User: The target is the putative LRAT-like domain-containing protein from Rosa chinensis.

Target sequence: MVYIINEIDRESLRPGDHIYAYRKLHSYSHHGIFIEGDRVIHYNITQEGNTSKRTKHCKNCGIDKNHLRGVVKSCVDCLLKRHTLRRFQYALGYGRYLTNWPGTCTTGRADPPEVTISRANDLFNNKVEFGDYNLFENNCEAFAVFCKTGKRVSDQASVAMSWMKAGVKMARDRLLRDVWVHHGEEQYNRLKQMIDSWLAQTSSLAQMIANLQGDHQVTGA

Starting minibinder: MTEKEKRQAKFDRELAEHTAEMIRIANDYDDRVLEVLAEQAAKGNTGEARAEADRKIRAIFLDTMAQLDDLVERILAMLDRYKN

Predicted complex (target, then binder):
Amino acid sequence: MVYIINEIDRESLRPGDHIYAYRKLHSYSHHGIFIEGDRVIHYNITQEGNTSKRTKHCKNCGIDKNHLRGVVKSCVDCLLKRHTLRRFQYALGYGRYLTNWPGTCTTGRADPPEVTISRANDLFNNKVEFGDYNLFENNCEAFAVFCKTGKRVSDQASVAMSWMKAGVKMARDRLLRDVWVHHGEEQYNRLKQMIDSWLAQTSSLAQMIANLQGDHQVTGA
Amino acid sequence: MTEKEKRQAKFDRELAEHTAEMIRIANDYDDRVLEVLAEQAAKGNTGEARAEADRKIRAIFLDTMAQLDDLVERILAMLDRYKN
């Protein structure tokens, strides 16, 4: 199935854009940060099995097409590998996020383009390490999201938990509004107290999720 | 204890039972998300494993929101029973 979601023309690229392309009949996608001109910075997985012993340098950007590892700067074509250029969407509302394909958007807000590019360049120049996410190895999408937001892939759990907190808050507010209008202030205050006590109980679960994602050095915080 | 006090106590108890169900629904969501993320990690956190986990988490969230909507409707029905 060919997806037209998020497809853009080369002329539409802007510095700091998070771009991606599907591979192998859309079985997976590869992601990167567009810098300027014809250059992108992207993270390349080390588990990809097709490593030729011979080198094959791209005439345009000079990278070894057969031995991509780690953070590289390449031309756009080397990221796309003849697949369709797409732009990842940021700051979507929950409704649109829930109806989109996985790995195409986030509810997270992007930093300004100049911050994104600085972060990508720092990673490329080894001034800042992307980190060894042993639980999240070989994740080019996580690299691009980190450049755009400063947040690690492990935020996936934190975002999922914040969705539930928001969803419960919406249900709570709907109930409390109806109680205020139809049952009066005394019942409103009682219901609010009960639900707010419940909300205090659930906040510790978000911390437990965060601890699991950072399980190398679990700390109480 | 007056009839007004008995009615209020019954109302408070029923409401507490419904709010406890909210906690159970939220905790179940958290547990299900944790399980999916553990499966993703066991598969090596590839782009494919992440995409699969995202699909499962989205499905879990939608299912959970449906449960919360049903609970809200049941609480609203309860409130109507006590309106007078």

Model: All structures and binding outcomes discussed here are computed predictions, not measurements.

User: What does R50M/D69V do to the starting binder?

Model: The variant ranks far worse, so the starting design remains the incumbent. Binder R50, on the second helix, forms a salt bridge with target E141, while binder D69 only grazes target R174. With both charges replaced by hydrophobic side chains, the prediction finds no reliable binding arrangement. Losing charge near charged target residues may be costly, but there are no new contacts to inspect and neither substitution can be singled out.

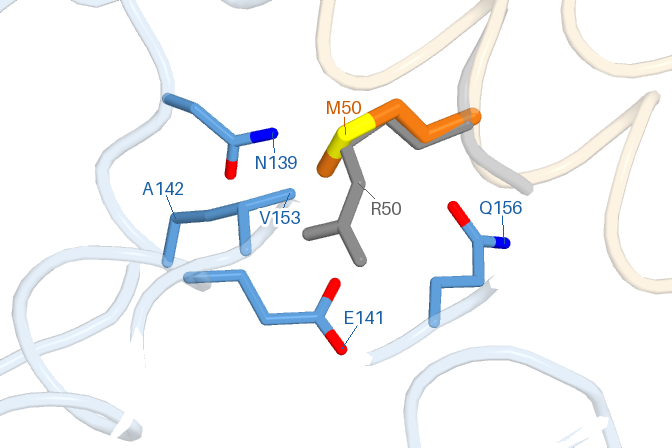
R50M near target E141 and Q156, overlaid on the earlier pose, with the old side chain gray, the new one orange and target residues blue. Throughout, dashed lines are the polar contacts of just the one model drawn; only those that persist from model to model count as bonds in the text.

User: What about T19V/A20I, on the first helix?

Model: This pair ranks far better and becomes the incumbent. Binder T19 rests against target M194, and A20 has no lasting partner. In the variant, V19 meets target I195 and W198, and I20 reaches W198 and L212. Nearby contacts rearrange: binder M22 moves from target W198 to V168, L34 moves from L212 to M161, and I23 picks up L199. Branched nonpolar side chains plausibly cover this hydrophobic surface more fully, though their separate contributions are unknown.

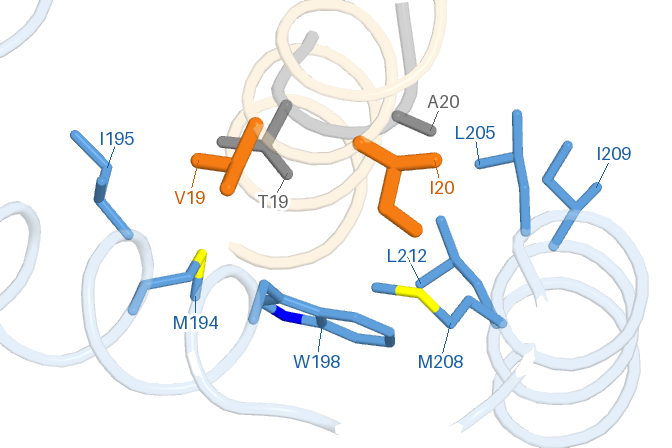
T19V/A20I among target M194, I195, W198 and L212, with the old binder overlaid on the new pose.

User: And I23P/E73D?

Model: It ranks about the same, and the incumbent stays. Binder I23 lies against target L199, whereas P23 lies against W198. Proline often strains a helix, but here it still offers a nonpolar contact. On the second helix, D73 keeps the salt bridge that E73 makes with target R174, so the shorter acid appears to reach well enough.

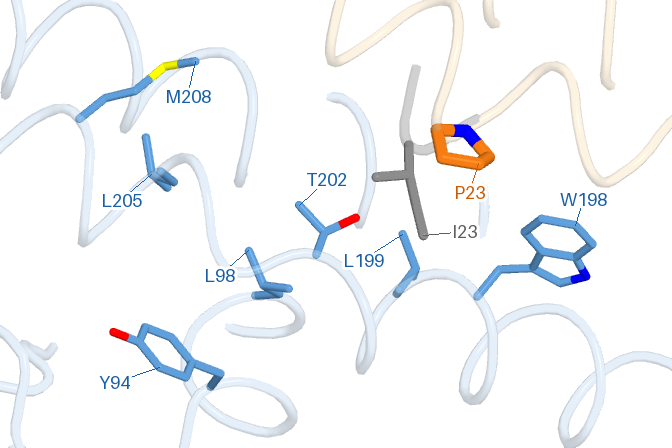
I23P near target W198 and L199.

User: How does L68F/D69G fare?

Model: Worse than the incumbent, so it is set aside. Binder L68 contacts target V168 and A171, and the larger F68 adds M164 and G167. G69, however, gives up the salt bridge that D69 makes with target R174 in the incumbent. Elsewhere, binder A26 gains target Y94 and D30 hydrogen-bonds to T107, while M22 leaves V168. The ring may displace its neighbours, or glycine may weaken the helix. Either way, the added contacts bring no net benefit.

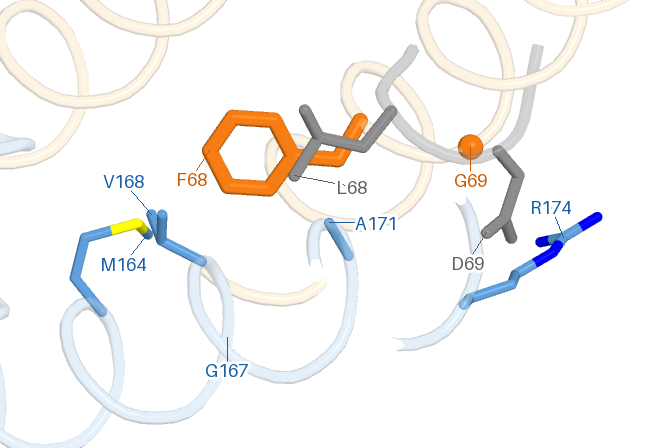
L68F/D69G beside target M164, G167, V168, A171 and R174.

User: What happens with V72A/E73F?

Model: The variant ranks worse and is not kept. Binder V72 nestles among target A171, R174 and L175, but A72 only brushes L175. F73 loses the salt bridge to R174 and finds no regular partner. Binder L79 gains target V179, which apparently does not make up for losing both a snug nonpolar fit and a charge pair.

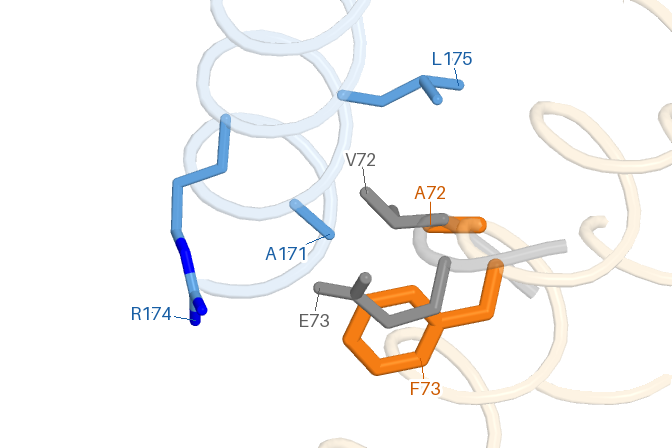
V72A/E73F next to target A171, R174 and L175.

User: What is the result of A26L/Y29F?

Model: It ranks far worse, leaving the incumbent in place. Binder A26 and Y29, on the first helix, both touch target M164. Y29 also contacts target A160 and hydrogen-bonds to its backbone. The variant has no dependable predicted placement, so any explanation is tentative: leucine may be too large for the space alanine occupies, and phenylalanine lacks the hydroxyl for that hydrogen bond.

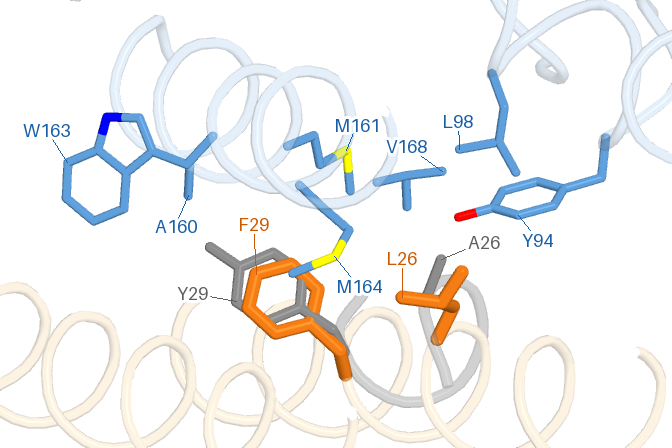
A26L/Y29F near target A160, M161 and M164, overlaid on the earlier pose.

User: And M1N/M65I?

Model: This one ranks worse, and neither substitution is carried forward. Binder position 1 has no consistent target contact as either residue. Binder M65, on the second helix, lies over target G167, which I65 hardly reaches. Glycine leaves a shallow hollow on a helix, and a long, flexible methionine may fill it better than a shorter, branched isoleucine. That makes position 65 the likelier cause, although it is not changed alone.

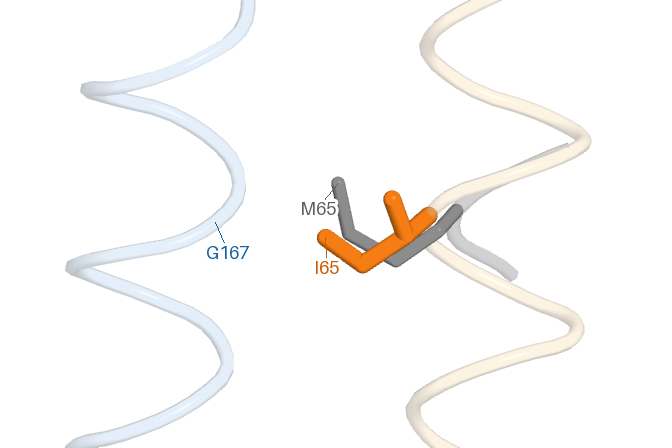
M65I opposite target G167.

User: What does I23P/L79Y give?

Model: A variant that ranks better and takes over as the incumbent. Binder L79, near the end of the second helix, contacts target H183. Y79 keeps that contact and extends to V179, Q187 and L191, a mixed surface that suits an aromatic ring with a polar tip. P23 touches target T202 as well as I23's partner, L199. The binder also shifts, bringing its Q8 against target R190 and its A16 against M194. Since I23P made little difference alongside E73D, tyrosine is the more probable source of the gain, but the two may act together.

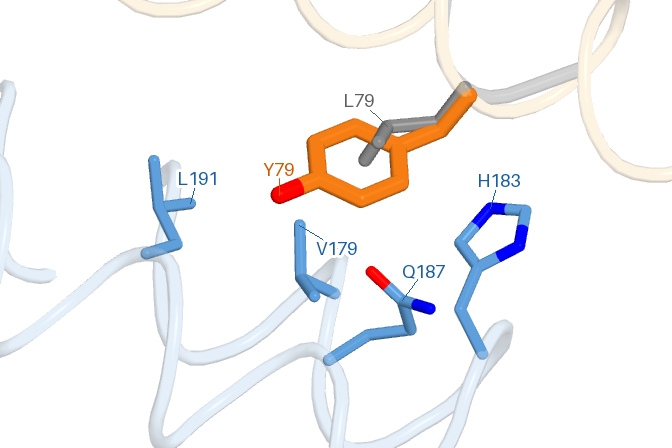
L79Y among target V179, H183, Q187 and L191, with the old binder overlaid on the new pose.

User: How about A16L/M22H?

Model: The ranking is far worse, so the incumbent holds. Both first-helix positions keep their partners: binder 16 still meets target M194, and binder 22 still meets V168. Farther away, binder Q8 loses target R190 and Y79 loses L191. A bulkier leucine could push the helices apart, and polar histidine may suit V168 less than methionine does, but the contacts alone do not account for so large a drop.

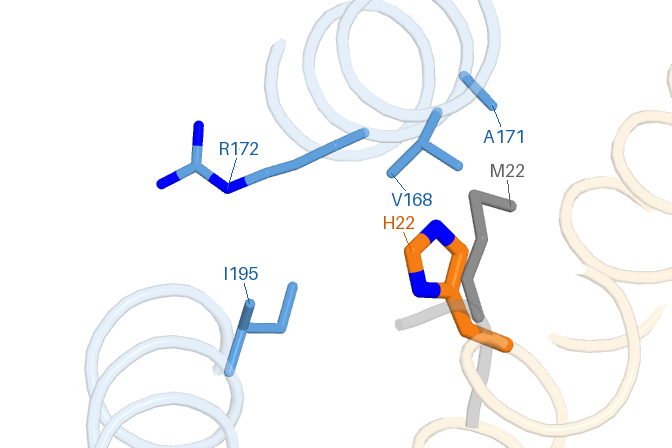
M22H near target V168, A171, R172 and I195.

User: What about E73L/I75Y?

Model: That variant ranks far worse and is dropped. Binder E73 pairs with target R174, whereas L73 makes only glancing contact. Y75 stays against target L175, as I75 does, and binder R58 gains target W163. This fits the earlier pattern at position 73, where aspartate is tolerated and phenylalanine accompanies a decline. The acid probably matters, though tyrosine's bulk may contribute too.

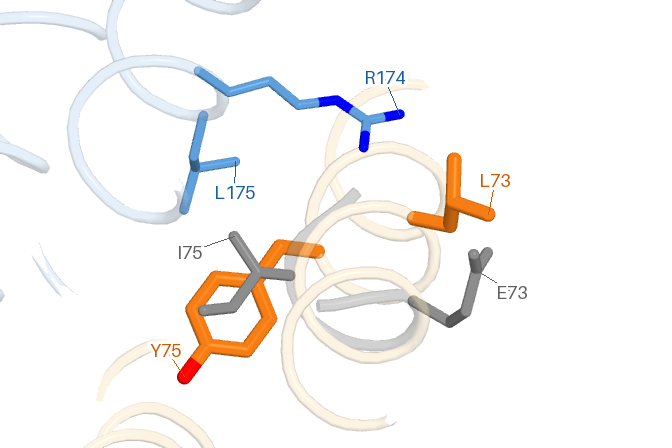
E73L/I75Y beside target R174 and L175.

User: And V19T/D30N?

Model: It ranks level with the incumbent, which is retained. Binder V19 contacts target M194, I195 and W198. The similarly shaped T19 keeps the first two and hydrogen-bonds to W198. Binder D30 rests on target M161, while N30 only skims M164. Binder R58 also gains target W163, and F61 loses M164. Threonine's acceptability here hints that I20 supplies much of the earlier T19V/A20I gain, although the pose and other residues have since changed.

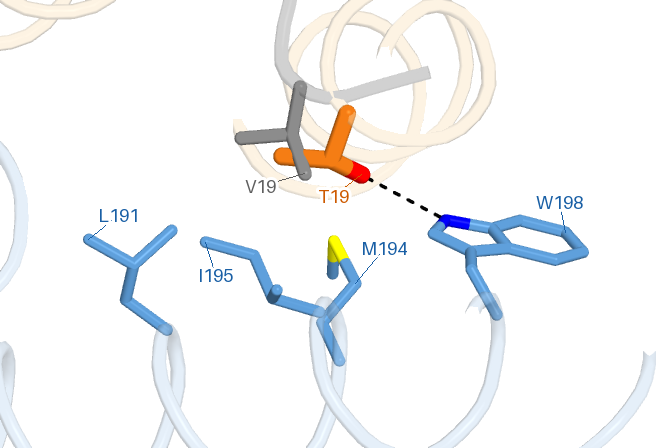
V19T among target L191, M194, I195 and W198.

User: What comes of D31S/Y82H?

Model: The ranking is essentially unchanged, and so is the incumbent. Binder D31 has a faint contact with target M208 that S31 lacks. Binder Y82 and H82 both just brush target Q187. These positions sit at the rim of the interface, which probably explains their tolerance.

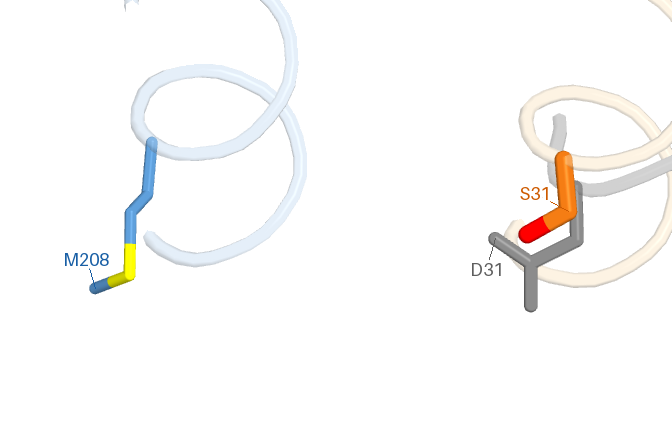
D31S near target M208.

User: How does R50K/D69Y compare?

Model: It ranks about the same and is not adopted. In the incumbent, binder R50 forms a salt bridge with target E137 and leans on Q156, whereas K50 only grazes N138 and Q156. Y69 trades the salt bridge with target R174 for close contact with A171 and R174, and binder V72 loses R174. Neither salt bridge seems essential, perhaps because the ring compensates. Their loss alone is therefore an incomplete explanation for R50M/D69V or L68F/D69G.

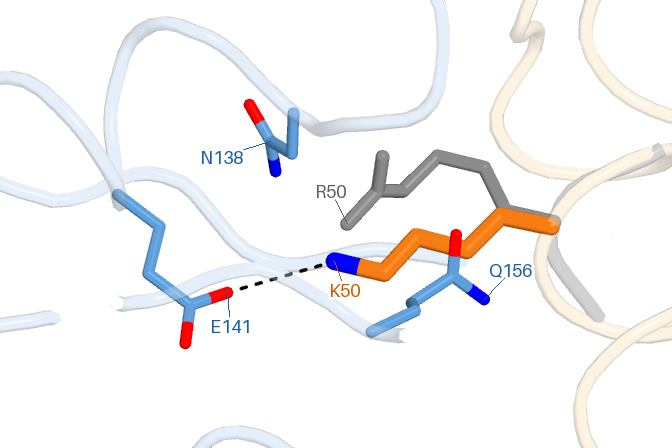
R50K near target N138, E141 and Q156, with the old binder overlaid on the new pose.

User: What does T64S/D80S do?

Model: It ranks better, making it the new incumbent. Binder T64 sits against target M164, which the smaller S64 touches only lightly. Binder position 80 stays at the fringe of target H183 as either aspartate or serine. The contacts do not explain the gain, and neither of these second-helix substitutions can take the credit alone.

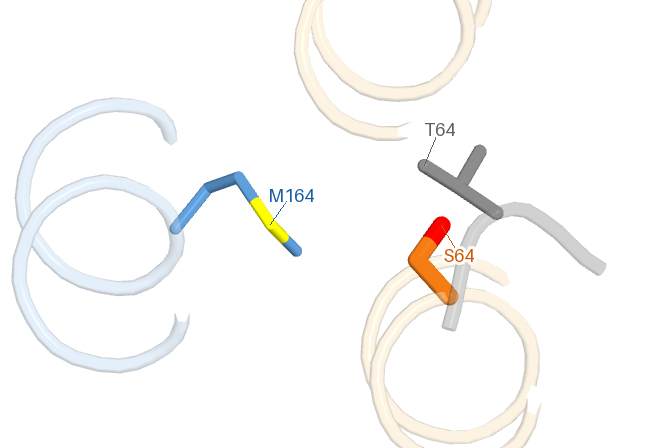
T64S beside target M164.

User: And L34M/L76I?

Model: There is no real change in rank, so the incumbent stands. Binder M34 contacts target M161 just as L34 does. Binder L76 meets target L175 and D178, while I76 keeps only D178. Binder R50 also loses its salt bridge with target E137, again suggesting that this pairing is dispensable. Both positions seem to accept a similar hydrophobic side chain.

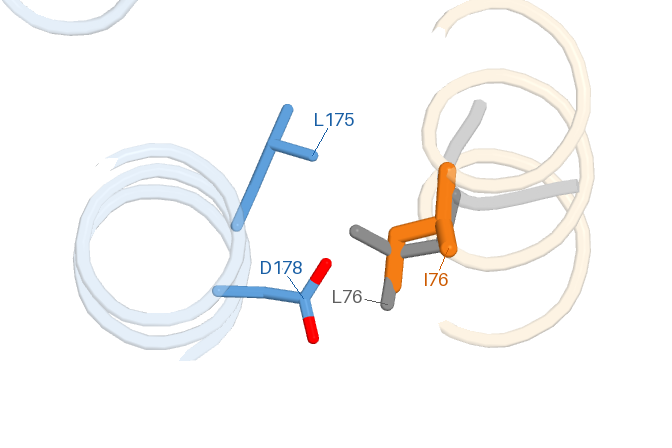
L76I next to target L175 and D178.

User: Which design is best overall?

Model: The one carrying T19V/A20I/I23P/T64S/L79Y/D80S. It ranks far better than the start, and its interface is predicted with confidence.

Final sequence: MTEKEKRQAKFDRELAEHVIEMPRIANDYDDRVLEVLAEQAAKGNTGEARAEADRKIRAIFLDSMAQLDDLVERILAMYSRYKN

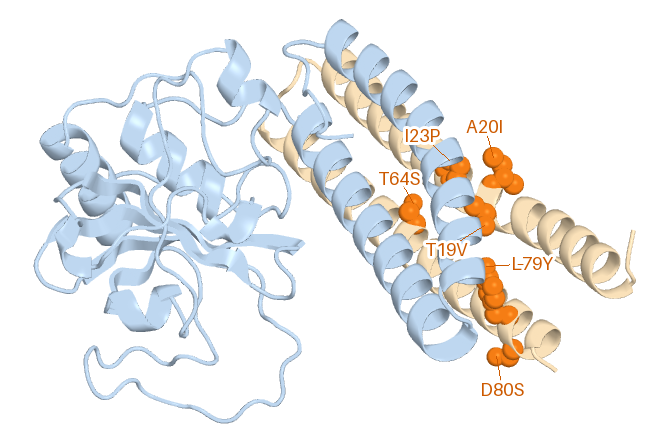
The final complex, with the target pale blue, the binder pale orange and side chains that differ from the start as orange spheres.

User: What does this target want from a binder?

Model: The predictions favor two helices presenting well-fitted nonpolar side chains to the target's helical surface. On the binder's first helix, L15, V19 and I20 cover target L191, M194, I195 and W198, with threonine also acceptable at 19. Binder M22 meets target V168, and Y29 hydrogen-bonds to the backbone of target A160.

On the second helix, binder F61, M65, L68, V72 and I75 follow the target from W163 to L175. The favored choices include a long, flexible side chain at 65, an acid at 73 facing target R174, and tyrosine at 79 spanning target V179 to L191. Serines at 64 and 80 are favored together for unclear reasons, while binder positions 31 and 82 look permissive.

The predictions argue against extra bulk at binder 16, 26, 68 or 75, histidine at 22, removing the hydroxyl at 29, shrinking 72, a hydrophobic residue at 73, and combining methionine at 50 with valine at 69. Each warning comes from paired substitutions, so the blame placed on any single position remains an inference.